Scientist: The target is a DUF736 domain-containing protein from Alphaproteobacteria: MPAIGYVTKQSSGGYKGQLKTLTIRVEIDIVPNAAKSAEAQPDFRVLTQGVEIGAGWTRTGETSGRDYVSLSLAAPEFGPRRLYANLGRAAGQDDDETFALIWNPVD

The starting nanobody, numbered sequentially along its chain, is: EVQLVESGGGLVQPGGSLRLSCAASGFTSDSYPIAWFRQAPGKEREGVSGIKRSNGRTYYADSVKGRFTISSDNAKNTVYLQMNSLRPEDTAVYYCARDAFPDAIGLKAGPYDYWGKGTLVTVSS

Structure prediction before any mutation:
């Protein structure tokens, strides 16, 4: 699964870094959703330069048993479909705080 | 194109039963969980039950445990929700949805990448 960016976990509980694809290089913020008041609402908001482009949810992996964050992203640059990505550990990393955005191309 | 089509809703008296169907097309992978959600008037959409067809794991909201049973027929690419001992509080539009990620556990509000249009269940005397 291709990585489409990298982020570092922040003390706030959010993540900050970049989307990096063949044609896109932007900073992103994945921020805790302080306005969350119901289980149906996402756990995170995803912003680029103050503009909301998506949302995130904490999930638990069936195989690993570990929590991870799943993202749903929408912007005109992605076309009419949303992009879905998980935050995952980069292979060979010592840094507990660095995560790759692993793109999940949906059918 | 991926499509999910619910059917089987209707009017039923309290204590009655209904079986909902979620017919999936445009994908055959059984690795993606399918879940049922419901939304009653004036309430937030909530998870009801989910199934991961590849390993048979099922999940239920506490409010429906013991009354609802989720199952699948993988040959027909269809998921069923058997609803027994129905109560007026079960009145809602019921939706099926596919989890965007195959390695998921439990019921969560998102992300689900495909949703059906819903089928209305009314429980009233």
């Amino acid at each position: 699964m291709p990585a489409i960016g990298y982020v570092t976990k922040q003390s706030s509980g959010g993540y900050k870094g970049q989307l990096k694809t063949l044609t896109i290089r932007v900073e992103i913020d994945i921020v805790p959703n302080a306005a969350k008041s119901a289980e149906a609402q996402p756990d995170f908001r995803v912003l680029t330069q103050g503009v909301e482009i998506g949302a995130g949810w904490t999930r638990t992996g069936e195989t690993s048993g570990r929590d991870y964050v799943s993202l749903s992203l929408a912007a005109p640059e992605f076309g009419p479909r949303r992009l879905y990505a998980n935050l995952g550990r980069a292979a060979g990393q010592d840094d507990d705080e660095t995560f790759a955005l692993i793109w999940n191309p949906v059918d | 194109e991926v499509q999910l089509v619910e059917s089987g809703g209707g009017l039923v008296q309290p204590g009655g039963s209904l079986r909902l169907s979620c017919a999936a097309s445009g994908f055959t992978s059984d690795s993606y969980p399918i879940a049922w959600f419901r939304q009653a008037p004036g309430k937030e959409r909530e998870g009801v039950s989910g199934i991961k067809r590849s390993n048979g794991r099922t999940y239920y909201a506490d409010s429906v445990k013991g009354r609802f049973t989720i199952s699948s027929d993988n040959a027909k690419n269809t998921v069923y929700l058997q609803m027994n001992s129905l109560r007026p509080e079960d009145t809602a539009v019921y939706y099926c949805a596919r989890d965007a990620f195959p390695d998921a556990i439990g019921l969560k509000a998102g992300p689900y990448d495909y949703w059906g249009k819903g089928t209305l269940v009314t429980v009233s005397s």

Colleague: All structures and binding effects here are predicted, not measured.

Scientist: What do D99F, A104R and I105Y do in the binder's CDR3?

Colleague: Computed binding goes down. Originally, Asp99 forms a salt bridge with target Arg59, Ala104 only grazes the target, and Ile105 lies against its Thr60 to Glu62 stretch. The variant cannot be placed reliably, and no single substitution can be blamed. The start remains our reference.

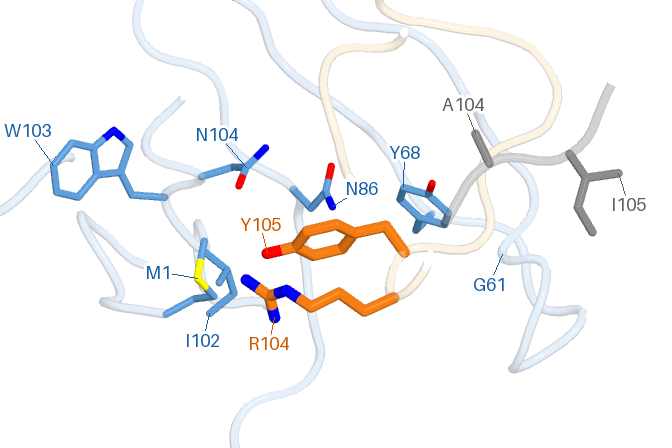
I105Y and A104R overlaid on the earlier pose, with old side chains gray, new ones orange and target residues, including Gly61 and Tyr68, blue. These views use one predicted model apiece and draw its polar contacts as dashes; the description keeps to bonds found in a majority of the models.

Scientist: And K52L, in CDR2?

Colleague: It takes computed binding down. Lys52 rests against target Glu62 and pairs with its charge, which leucine cannot do. No dependable binding mode emerges.

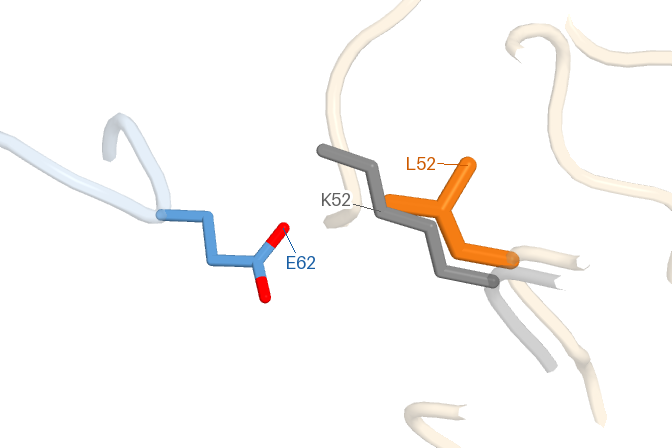
K52L beside target Glu62.

Scientist: What about A109T, in CDR3?

Colleague: Computed binding goes down. Ala109 sits against target Ala40, whereas the variant's placement is uncertain. Threonine's branched, polar side chain may fit poorly there.

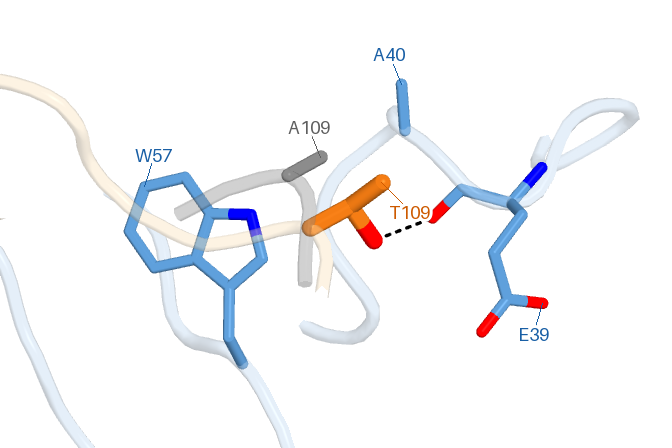
A109T with target Glu39, Ala40 and Trp57.

Scientist: How does D103L fare in that loop?

Colleague: It sends computed binding down, with no clear pose. Although Asp103 lies near the like charge of target Glu62, it hydrogen-bonds to the backbone of Glu62 and Thr63. Losing those bonds probably outweighs any relief from repulsion.

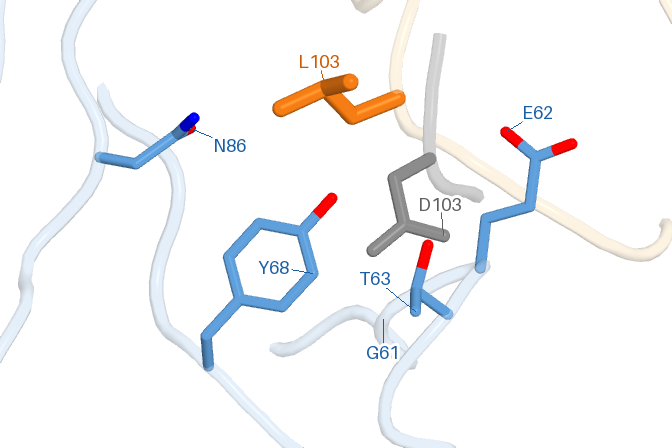
D103L near target Gly61, Glu62 and Thr63.

Scientist: And K108A, also in CDR3?

Colleague: Computed binding goes up, making this the reference. Lys108 has a salt bridge to target Asp43 and leans on Arg59, but sits near the target's positive Lys36. Alanine just brushes Arg59, while binder Asp103 gains a backbone hydrogen bond with target Glu62. Less repulsion or a resettled loop could explain the gain.

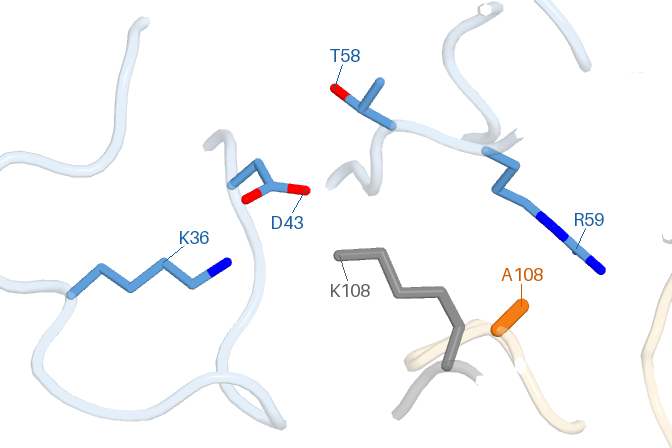
K108A among target Lys36, Asp43 and Arg59.

Scientist: What does nearby G106D do?

Colleague: Computed binding goes down sharply, and the complex is poorly defined. Gly106 has no lasting target contact, so contacts don't explain this. The loop may need glycine's backbone freedom.

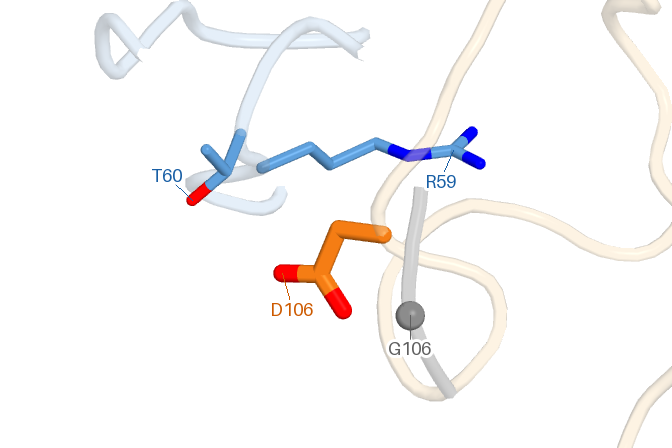
G106D overlaid on the earlier pose, near target Arg59 and Thr60.

Scientist: Suppose CDR3 takes A100G, F101A and Y114L together?

Colleague: Down goes computed binding. In the reference, Ala100 touches target Tyr84, Phe101 covers the target's Ser70, Tyr84, Ala85, Asn86 and Asn104, and Tyr114 hydrogen-bonds to target Arg81. The variant has no trustworthy pose. Lost packing is plausible, but the three effects are inseparable.

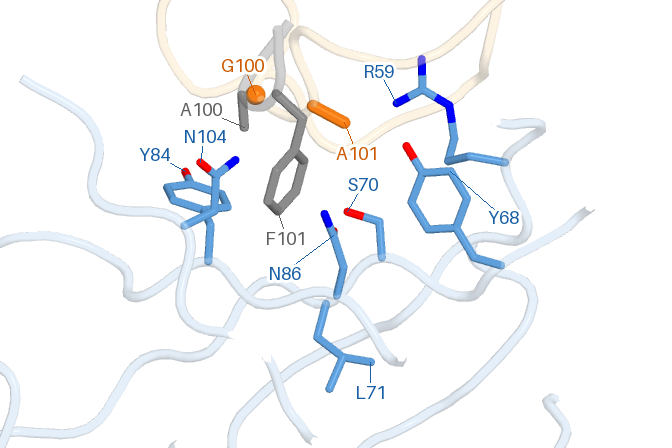
F101A and A100G with target Ser70, Tyr84 and Asn104.

Scientist: And F101I alone?

Colleague: That brings computed binding down too, leaving the placement unresolved. Isoleucine is hydrophobic, but probably cannot match the flat ring of Phe101 across the target's strands.

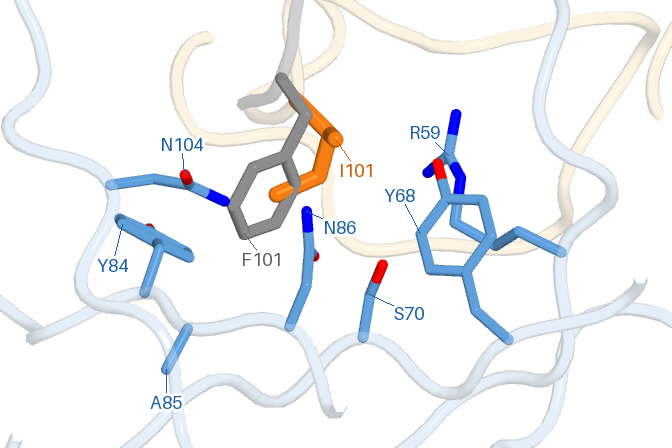
F101I facing target Ser70, Tyr84 and Asn86.

Scientist: What happens with A109P?

Colleague: Computed binding goes up, and the reference now includes Pro109. Where alanine touches target Ala40, proline nestles against target Trp57 and makes a backbone hydrogen bond to it. Binder Pro111 also gains contact with target Ser72. Unlike threonine, proline may hold the loop in a suitable shape.

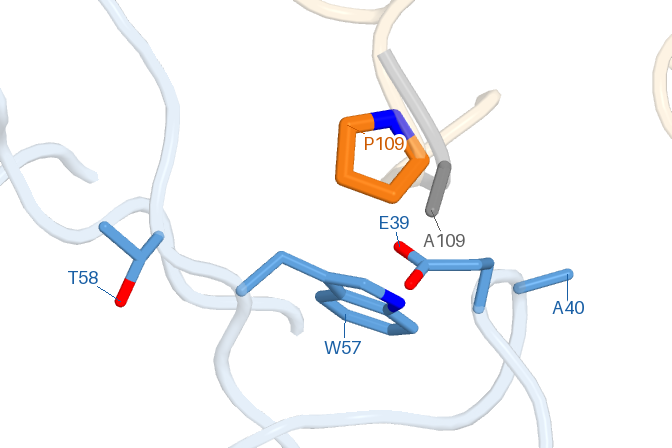
A109P beside target Ala40 and Trp57.

Scientist: How about R98K, F101Y and D113E, all in CDR3?

Colleague: Computed binding goes far down. Beforehand, Arg98 skims target Val106 and Asp107, while Phe101 and Asp113 both meet target Tyr84. Each substitution is conservative, yet together they yield no credible pose, and the cause stays unclear.

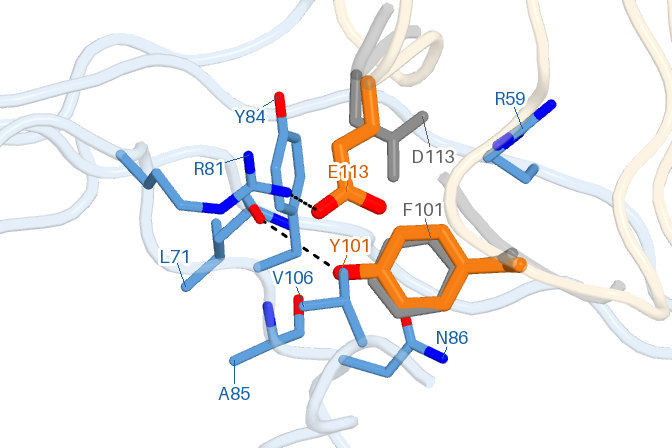
F101Y and D113E with target Arg81, Tyr84 and Asn86.

Scientist: What of N55D in CDR2, with I105V and A108Y in CDR3?

Colleague: This round moves computed binding up, and all three enter the reference. Tyr108 lies against target Arg59, which alanine hardly reaches, and hydrogen-bonds to the target's Thr60 backbone. Val105 keeps isoleucine's contact with target Glu62 but loses those with Thr60 and Gly61. Asp55 lacks asparagine's hydrogen bond to Glu62.

Elsewhere, binder Pro109 gains target Ala40, while the binder's Lys52 salt bridge and Asp103 backbone bond to Glu62 disappear, as does Phe101's contact with Arg59. An aromatic ring against arginine may compensate, though this round cannot assign credit.

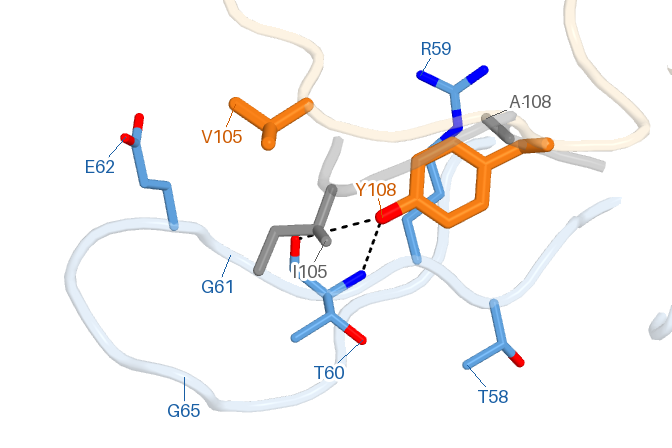
I105V and A108Y along target Arg59, Thr60 and Glu62.

Scientist: And Y32V, in CDR1?

Colleague: Computed binding goes down steeply. Tyr32 rests on target Val106, whereas the new valine holds no steady contact, probably because it is too short.

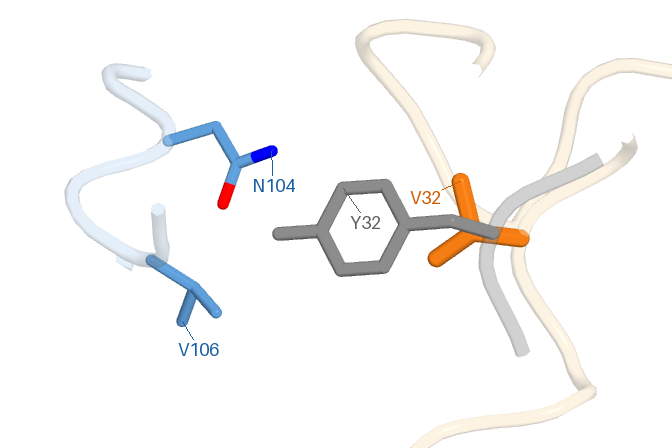
Y32V near target Asn104 and Val106.

Scientist: What about V105I, G106D and Y108A in CDR3?

Colleague: They drive computed binding far down, without a reliable pose. The substitutions alter the contact with target Glu62 and remove the ring against target Arg59, though G106D, already damaging alone, might suffice.

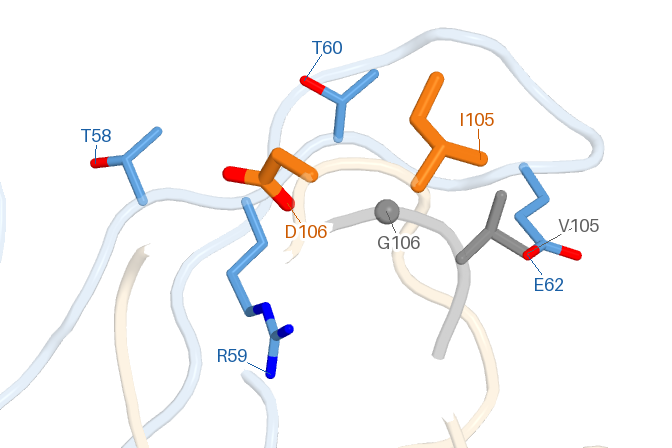
V105I and G106D with target Arg59, Thr60 and Glu62.

Scientist: And Y108T by itself?

Colleague: Computed binding goes down a long way. Threonine hydrogen-bonds to target Arg59 but loses tyrosine's packing there and its bond to target Thr60. Target Glu62 regains its salt bridge with binder Lys52 and touches binder Arg57, yet also lies near the binder's negative Asp55. This suggests tyrosine's ring and reach matter.

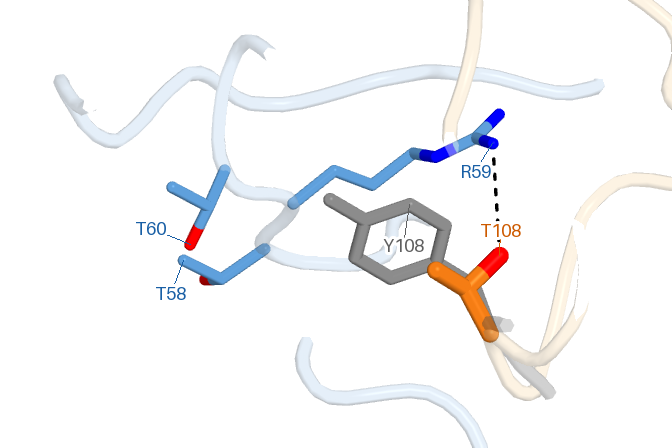
Y108T beside target Thr58, Arg59 and Thr60.

Scientist: How does G106D alone fare on this reference?

Colleague: Again computed binding goes sharply down, with no settled placement. Gly106 still lacks a steady target contact, so loop shape or an unwelcome charge may be responsible.

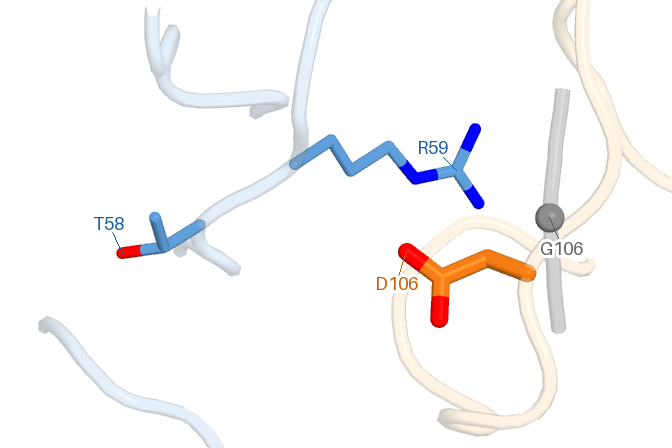
G106D overlaid on the earlier pose, by target Thr58 and Arg59.

Scientist: What if F101D, V105I and G106D come together?

Colleague: Computed binding goes far down, and the pose is uncertain. A charge replaces the ring against target Tyr84, and the side chain meeting target Glu62 grows, but neither effect can be separated from G106D.

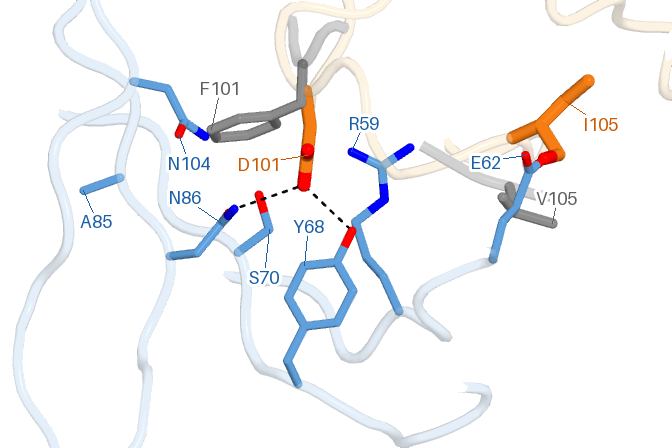
F101D and V105I with target Glu62, Ser70 and Asn86.

Scientist: And G110L, further along CDR3?

Colleague: It pushes computed binding down heavily. The backbone of Gly110 hydrogen-bonds to target Arg59. Leucine gives no convincing arrangement, perhaps because that close approach leaves no room for a side chain.

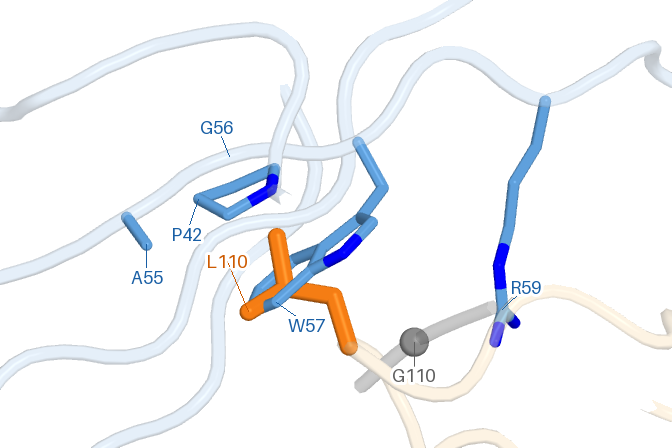
G110L overlaid on the earlier pose, near target Pro42, Trp57 and Arg59.

Scientist: What does V105I do alone?

Colleague: Computed binding goes down. Both side chains touch target Glu62, so the contacts don't explain the preference for valine.

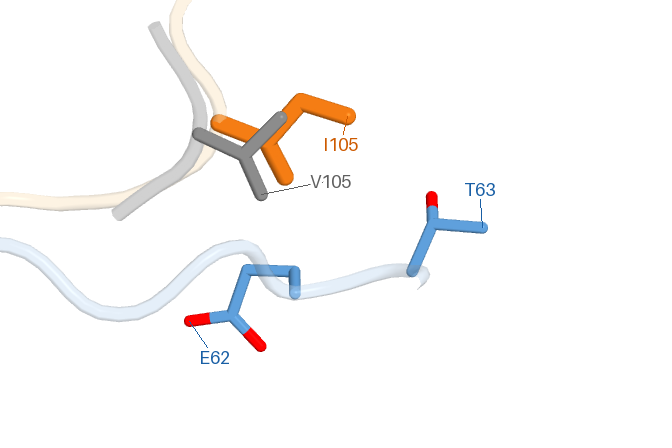
V105I beside target Glu62 and Thr63.

Scientist: And Y32A, back in CDR1?

Colleague: Computed binding goes down greatly, and the binder's position becomes uncertain. As with valine, the likely cost is the ring's contact with target Val106.

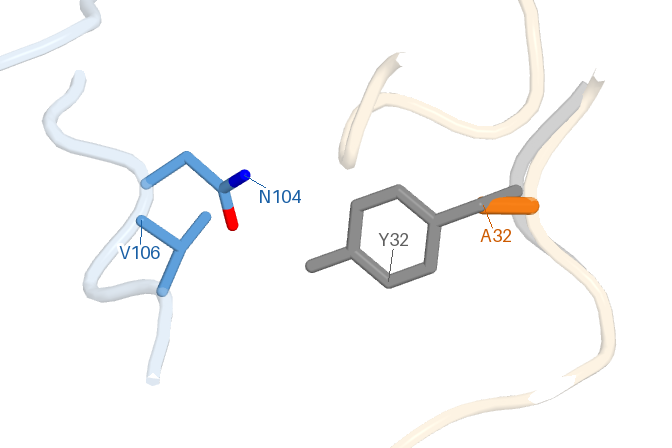
Y32A overlaid on the earlier pose, near target Asn104 and Val106.

Scientist: Which design is best overall?

Colleague: The one carrying N55D, I105V, K108Y and A109P. Its computed binding is far above the start's, with a moderately confident predicted interface: EVQLVESGGGLVQPGGSLRLSCAASGFTSDSYPIAWFRQAPGKEREGVSGIKRSDGRTYYADSVKGRFTISSDNAKNTVYLQMNSLRPEDTAVYYCARDAFPDAVGLYPGPYDYWGKGTLVTVSS

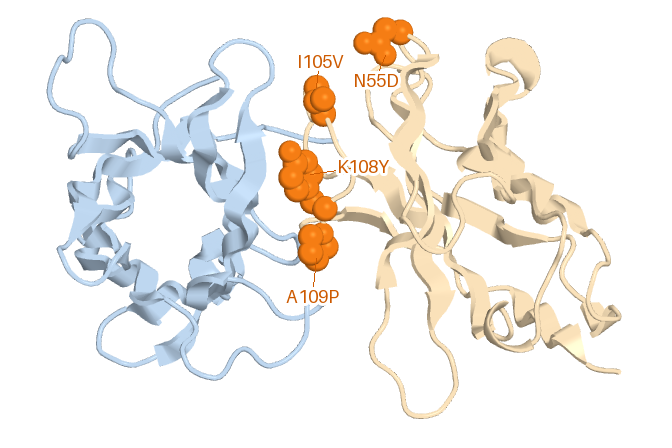
The final complex, with the target pale blue, the binder pale orange and side chains differing from the start as orange spheres.

Scientist: So what does this target want from a binder?

Colleague: The predictions favor an interface carried mainly by CDR3, with aromatic rings at key contacts: Phe101 on the target's strands around Tyr84, Tyr108 on target Arg59, and CDR1's Tyr32 on target Val106. They also favor Pro109 against target Trp57, valine over isoleucine at binder position 105, and glycine at 106 and 110. The best model keeps salt bridges from binder Asp99 to target Arg59 and from binder Arg57 to target Glu62.

In the binder, the predictions argue against replacing those rings with small side chains, putting aspartate at 106 or threonine at 109, and introducing leucine at 52, 103 or 110.